Substitutions in a nanobody directed at a Rhodomicrobium helix-turn-helix domain protein

The target is a helix-turn-helix domain protein from Rhodomicrobium, with the sequence: MPDKSLSSETSPAEPPKRKRALPVLAKKRAPDSQPEREIFARNLRKSRIDAGLSQRELAAVTGIAQAHISELENAMHNVCIDTMVKLAQAMRKPLFQMFQP

The starting nanobody, numbered sequentially along its chain, is: EVQLQASGGGFVQPGGSLRLSCAASGSTLSTYNVGWFRQAPGKEREFVSAIIGRGTSISYYADSVKGRFTISRDNSKNTVYLQMNSLRAEDTATYYCAPLGADFGRGSDDYWGQGTQVTVSS

Predicted starting complex, target first:
């Protein structure tokens, strides 16, 4: 589940200037990706296809909205561990296999 | 287009058992992922169980029925079964079977058919 204290932003103020230093900093480091999201997303899609399930069918058997499954397969969404476990169980896999590169 | 018909419902006491049948006319069920769903009056339709793929079938169950219900497929009879054991009052509902990935946005009564009523007295 997301950490509300970090993700909550009530200040409307600084939209354009926060990126002024970005060109230099972007050159100095790798993208701020969470590789675990990419690994999980790839394994979810592969496992779903191997099980013979469309996204809509996986939604039906898990109760997770099809749109949410699509977002997870594109690494576009924060997901709690209970959701990850439910998806792994639907794929007949222990959760650790969903994080194998 | 496949037409699925659920049957086998009835009245049963708590702790009892029933077996529901899902049969197709005009089509072979073994090519479909088949789902069981149920709807109690005034509630939304909910997933109960599904059987996936031909050959080595994979079965799914809602948490509320796991360990009590068993889905199976008999291709020689072109039928999917839902064996319901240890029935409880909260299992009372109209039960429907449908292709699992079919378009749920189509009018619900036409898509789901009449279903079969299961009533468990409390």
């Amino acid at each position: 589940m997301p950490d509300k204290s970090l993700s909550s932003e009530t200040s409307p103020a600084e939209p354009p200037k926060r990126k002024r230093a970005l060109p230099v900093l972007a050159k100095k480091r790798a993208p701020d990706s969470q590789p675990e999201r990419e690994i999980f997303a790839r394994n979810l899609r592969k496992s779903r296809i191997d099980a013979g399930l469309s996204q809509r069918e996986l939604a039906a058997v898990t109760g997770i909205a099809q749109a949410h499954i699509s977002e997870l397969e594109n690494a576009m969404h924060n997901v709690c561990i209970d959701t990850m476990v439910k998806l792994a169980q639907a794929m007949r896999k222990p959760l650790f296999q969903m994080f194998q590169p | 287009e496949v037409q699925l018909q659920a049957s086998g419902g009835g009245f049963v006491q708590p702790g009892g058992s029933l077996r529901l049948s899902c049969a197709a006319s005009g089509s072979t069920l073994s090519t479909y992922n088949v789902g069981w769903f149920r709807q109690a009056p005034g509630k939304e339709r909910e997933f109960v169980s599904a059987i996936i793929g031909r050959g080595t079938s994979i079965s799914y169950y809602a948490d509320s029925v796991k360990g009590r219900f068993t889905i199976s497929r008999d291709n020689s009879k072109n039928t999917v079964y839902l064996q319901m054991n240890s029935l409880r009052a909260e299992d009372t509902a109209t039960y429907y079977c449908a292709p699992l990935g079919a378009d749920f946005g189509r009018g619900s009564d036409d898509y789901w058919g009449q279903g079969t009523q299961v009533t468990v007295s409390s």

All complexes described here are computer models, and every binding outcome is a prediction drawn from them, not a measurement.

1. The first step is N33Q in the binder's CDR1, where asparagine lies against target E57 and hydrogen-bonds to it and to the backbone of target G52. Predicted affinity decreases sharply, and no reliable pose emerges. Glutamine keeps the amide but adds a methylene, which probably carries it beyond its partners.

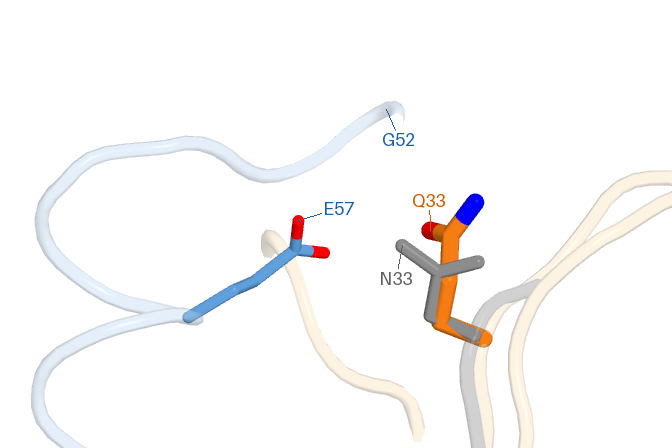
N33Q laid onto the earlier pose near target G52 and E57, with the old side chain gray, the new one orange and target residues blue. Only one of the repeated predictions is pictured each time, with dashes for its possible hydrogen bonds; some don't hold up in repeat predictions, and the text doesn't count them.

2. L100I+G101F alters CDR3, where leucine rests on target E57, A60 and V61 in a helix, and glycine grazes target R56 and E57. The variant ranks far lower than the starting design and cannot be placed with confidence. Either isoleucine's branching near the backbone or phenylalanine's bulk could be responsible.

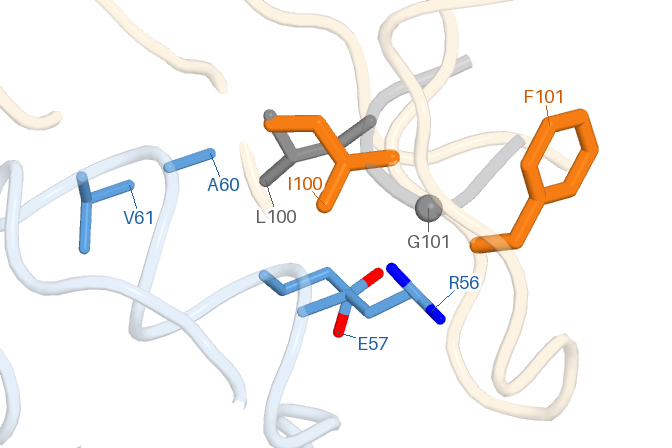
L100I+G101F with target R56, E57, A60 and V61.

3. G101P replaces only that glycine at the edge of target R56 and E57. It is predicted to diminish binding greatly, leaving the pose uncertain. Proline restricts the backbone and may deny CDR3 the shape that seats neighboring L100.

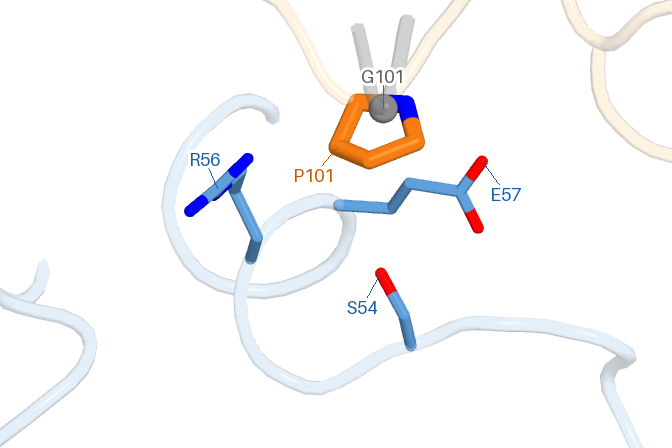
G101P laid onto the earlier pose near target S54, R56 and E57.

4. S59G+L100F changes a CDR2 serine whose backbone hydrogen-bonds to target R92, along with the leucine on target E57, A60 and V61. The pair is far inferior by the score, with no dependable complex. The ring may be too large, or glycine may loosen CDR2; this step cannot separate the two.

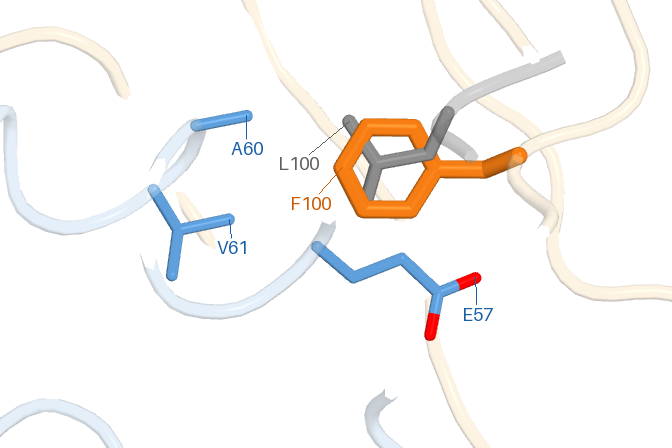
L100F with target E57, A60 and V61.

5. In CDR2, I52L exchanges the isoleucine that sits against L53, in a target loop, for its isomer. The variant is predicted to bind better and becomes the current lead. Leucine meets the same target residue, so the gain plausibly reflects a better fit between hydrophobic side chains.

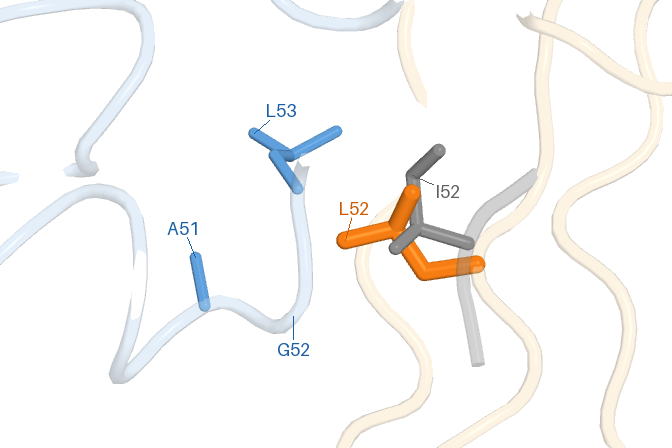
I52L with target A51, G52 and L53.

6. I58V shortens a CDR2 residue that leans on target R92. Predicted affinity is essentially unchanged, and the current lead keeps I58. Valine only brushes R92, while binder framework residue F47 picks up target A60. The lost contact may be minor, or offset by the new one.

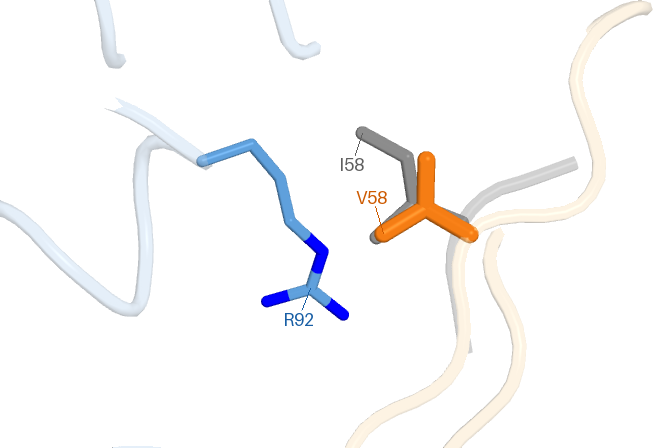
I58V with target R92.

7. N33Q+G101Y replaces the asparagine bonded to target G52 and E57 and the glycine skirting target R56 and E57. The variant ranks far below the current lead and has no trustworthy pose. Since N33Q alone had a similar effect, little can be concluded about tyrosine.

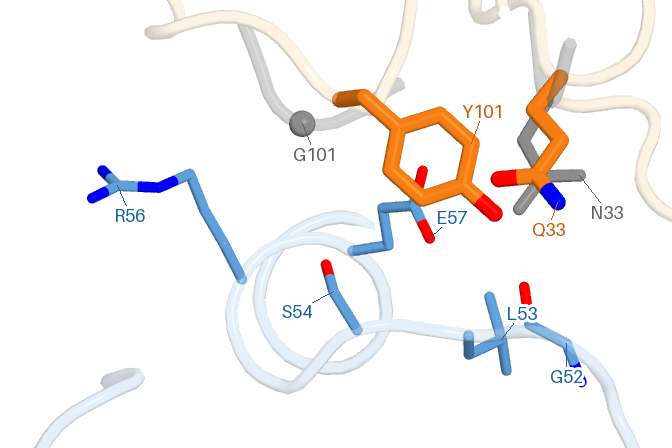
N33Q+G101Y laid onto the earlier pose near target G52, L53, S54, R56 and E57.

8. L52K puts a positive charge in place of the leucine touching target L53. Predicted affinity falls steeply. The binder shifts, lysine hydrogen-bonds to the backbone of target A51, and binder F47 reaches target A60. These contacts apparently cannot make up for the lost hydrophobic pairing with L53.

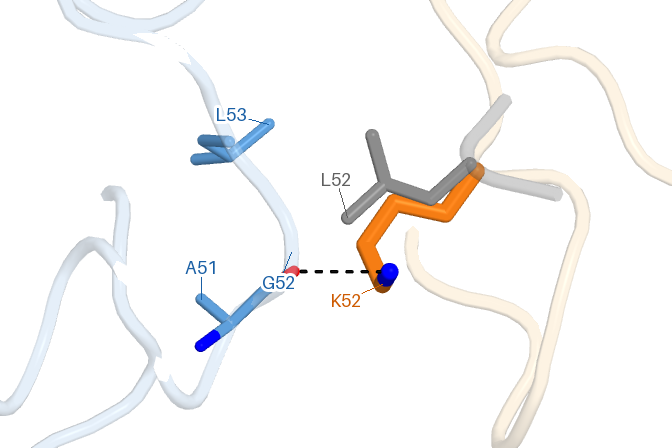
L52K with target A51, G52 and L53.

9. G101R+D103R changes two CDR3 residues with only glancing contacts, glycine with target R56 and E57 and aspartate with target R56. The pair is predicted to boost binding and is carried forward. Binder R101 now lies along target E57, a reasonable neighbor for a positive side chain. Binder R103 lies against target R56 despite their like charges. Arginines can stack, but the contacts alone do not show which substitution helps.

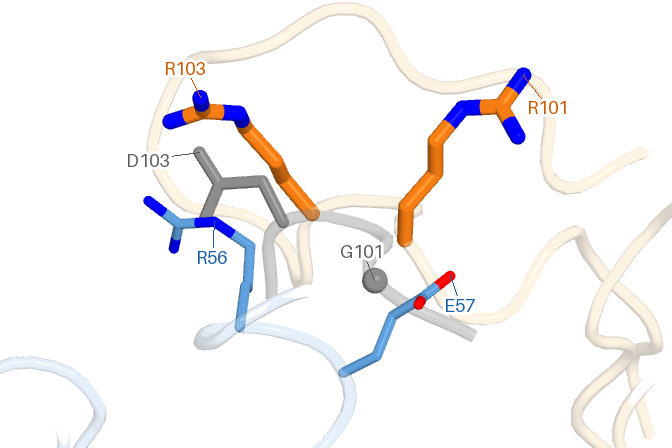
G101R+D103R with target R56 and E57.

10. L100A trims the leucine that covers target E57 and V61 in the current lead. The variant is predicted to bind much worse, and its placement is unresolved. A methyl group is probably too small to cover this part of the helix.

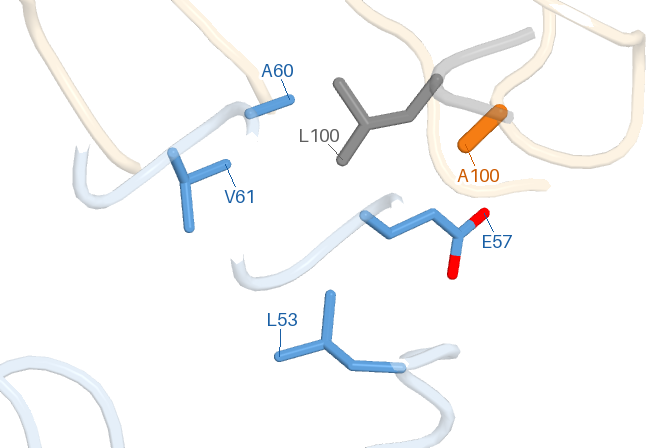
L100A laid onto the earlier pose near target L53, E57, A60 and V61.

11. R101G removes the arginine lying on target E57 while retaining binder R103. The variant ranks about level with the current lead, which stays in place. Glycine again just skims target R56 and E57, and binder F47 gains target A60. This suggests that D103R supplied most of the benefit in step 9, although its like-charge contact does not readily explain why.

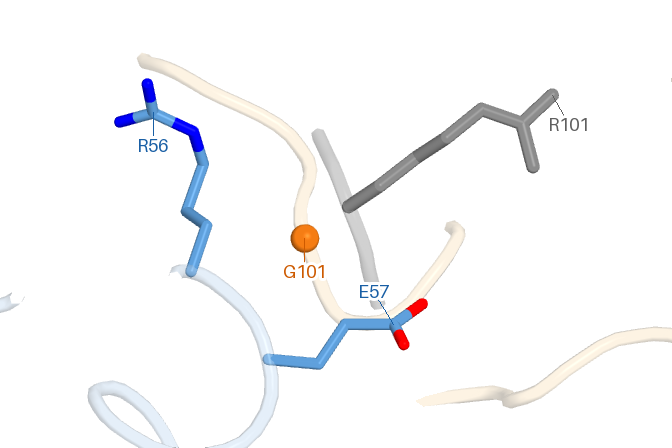
R101G with target R56 and E57.

12. I58Y introduces an aromatic ring where isoleucine rests on target R92. The variant is superior by the score and takes over as the current lead. Tyrosine spans target A51 and R92. Elsewhere in CDR2, binder R54 forms a salt bridge with target E57, and binder T56 hydrogen-bonds to the backbone of target A51, including through its own backbone. The broader side chain seems to settle the whole loop against the target.

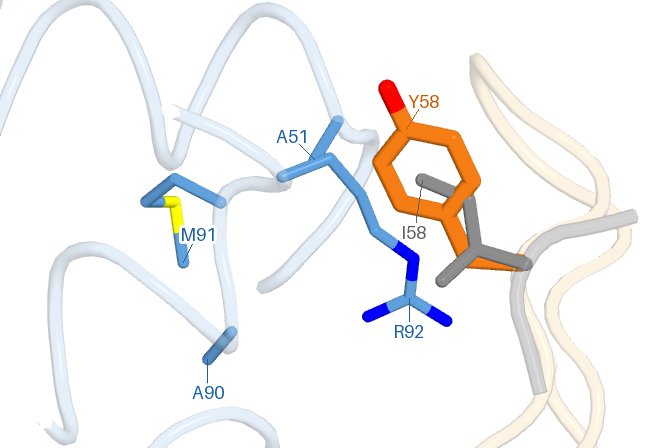
I58Y with target A51, A90, M91 and R92.

13. R101G again removes the arginine on target E57, now with binder Y58 present. Predicted affinity decreases, so R101 stays. Glycine makes only faint contact with target R56 and E57, binder L52 leaves target L53, and binder T56 loses its hydrogen bonds to target A51. R101 may help hold the new CDR2 arrangement, and the contrast with step 11 shows that a substitution's effect can depend on the rest of the design.

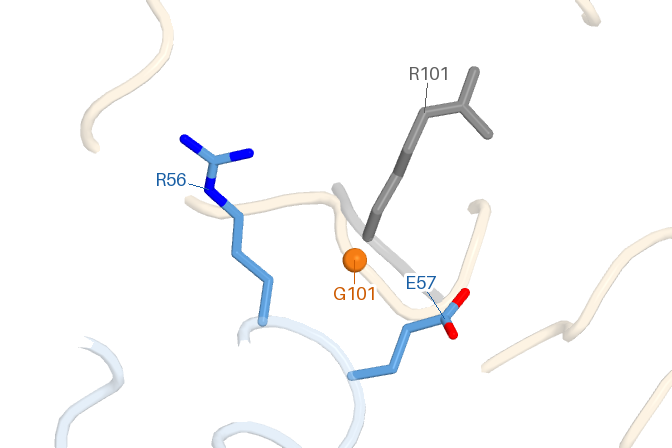
R101G in the Y58 design, with target R56 and E57.

14. L52G strips away the side chain that meets target L53. It ranks lower than the current lead. Glycine has no lasting contact, and the binder's R54 salt bridge and T56 hydrogen bonds disappear. Binder Y58 now touches target L53 and bonds to the backbone of target A90, while binder Y60 reaches target Q89. This rearrangement may partly compensate for the missing leucine.

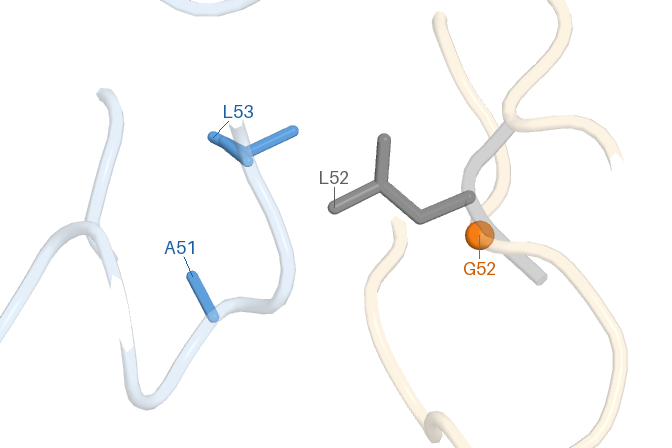
L52G with target A51 and L53.

15. Y58E substitutes an acid for the ring spanning target A51 and R92. It is predicted to diminish binding severely. Glutamate lies against R92 and forms a salt bridge with it, but the A51 contact goes, as do the binder's R54 salt bridge and T56 hydrogen bonds. Nonpolar bulk appears to matter more here than complementary charge.

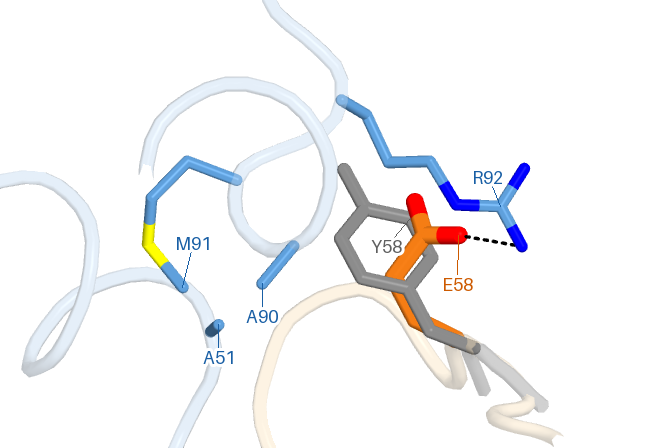
Y58E with target A51, A90, M91 and R92.

16. L52E places a negative charge where leucine contacts target L53. The variant ranks far lower, with no credible pose. Either charge has now fared worse here than glycine did, consistent with the cost of drawing a charged group out of water against a hydrophobic partner.

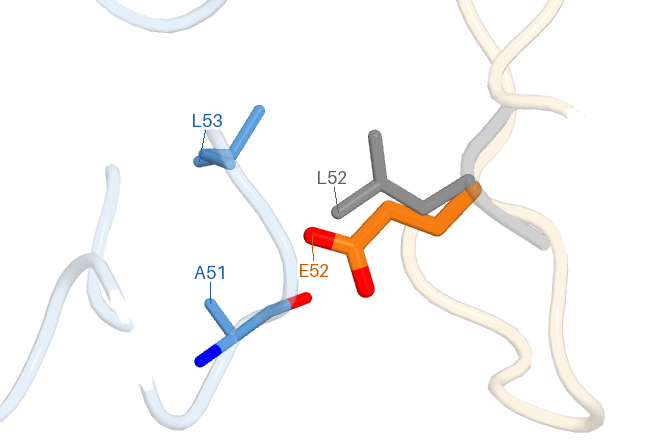
L52E laid onto the earlier pose near target A51 and L53.

17. L100N swaps the leucine on target E57, A60 and V61 for a polar residue of similar shape. Predicted affinity drops heavily, and the models give no firm placement. An amide is presumably a poor match for the nonpolar surface of A60 and V61.

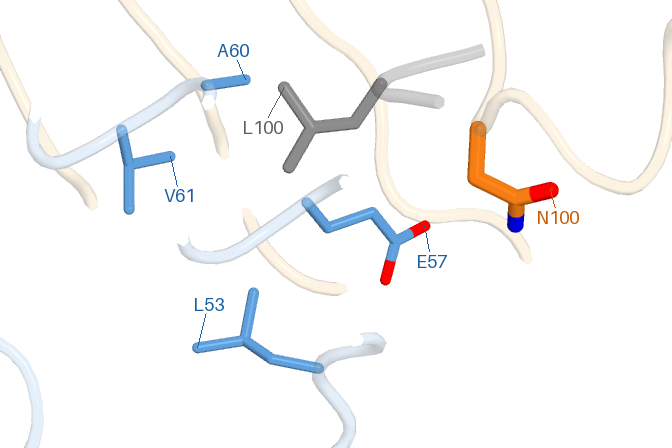
L100N laid onto the earlier pose near target L53, E57, A60 and V61.

18. R54W+S59T changes the CDR2 arginine paired with target E57 and the serine whose backbone bonds to target R92. The combination is predicted to bind much worse. The pose moves, tryptophan finds no stable partner, and binder T56 loses its backbone-to-backbone bond with target A51. Threonine preserves the R92 bond, making the lost salt bridge the likelier cause, though neither substitution is tested alone.

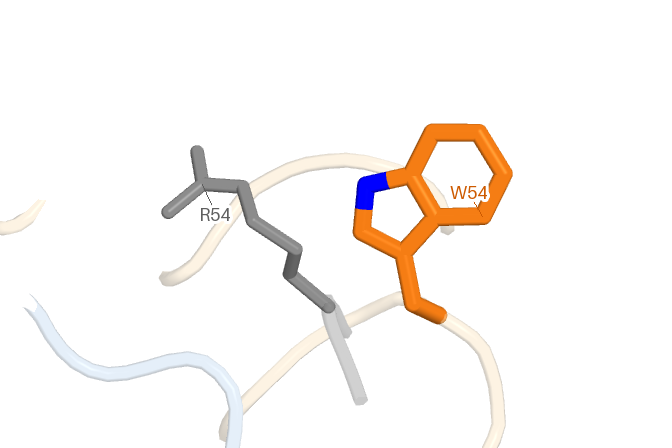
R54W, with the old binder laid onto the new pose and no target residue close enough to be drawn.

19. T56R replaces the CDR2 threonine that touches target A51 and hydrogen-bonds to its backbone. The variant is inferior by the score and is set aside. The new arginine still touches A51 and binder F47 gains target A60, but the hydrogen bonds to A51 are gone. A short, hydroxyl-bearing side chain probably suits this close approach better.

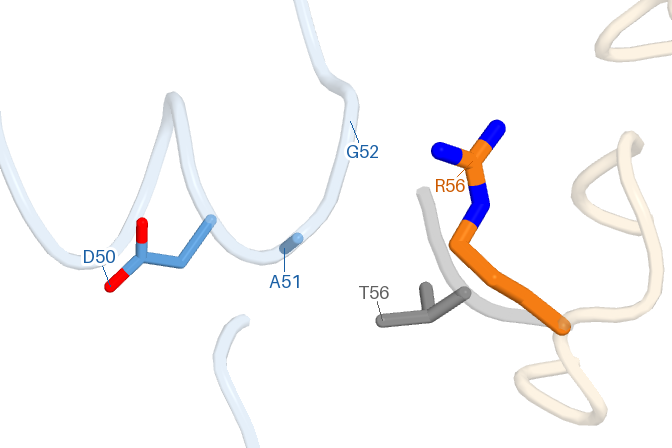
T56R with target D50, A51 and G52.

The best design is the one from step 12. It carries I52L+I58Y+G101R+D103R, ranks far higher than the starting nanobody and has a confidently predicted interface. Its sequence is: EVQLQASGGGFVQPGGSLRLSCAASGSTLSTYNVGWFRQAPGKEREFVSAILGRGTSYSYYADSVKGRFTISRDNSKNTVYLQMNSLRAEDTATYYCAPLRARFGRGSDDYWGQGTQVTVSS

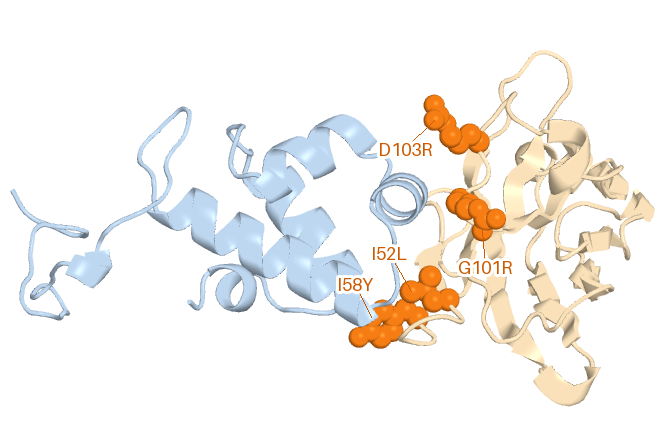
The whole final complex, with the target pale blue, the binder pale orange and side chains that differ from the start as orange spheres.

The predictions favor a binder that covers the target's nonpolar patches with well-fitted side chains. Binder position 52 does best with leucine against target L53, and position 100 with leucine on target E57, A60 and V61. Tyrosine is preferred at binder position 58, spanning target A51 and R92. Framework residues F47 and Y60 also rest on target V61, with Y60 bonding to the backbone of target A90, although neither is varied.

Around these contacts, the models favor short polar residues, binder N33 and T56, bonded to the target backbone at G52 and A51, while the backbone of binder S59 holds target R92. Target E57 is well served by binder N33, R54 and R101, the last mattering once Y58 is present. Binder R103 is also favored, for reasons the contacts leave unclear. The binder changes to avoid are charge or loss of the side chain at 52, a small or polar residue at 100, glutamate at 58, proline at 101, and longer side chains at 33 and 56.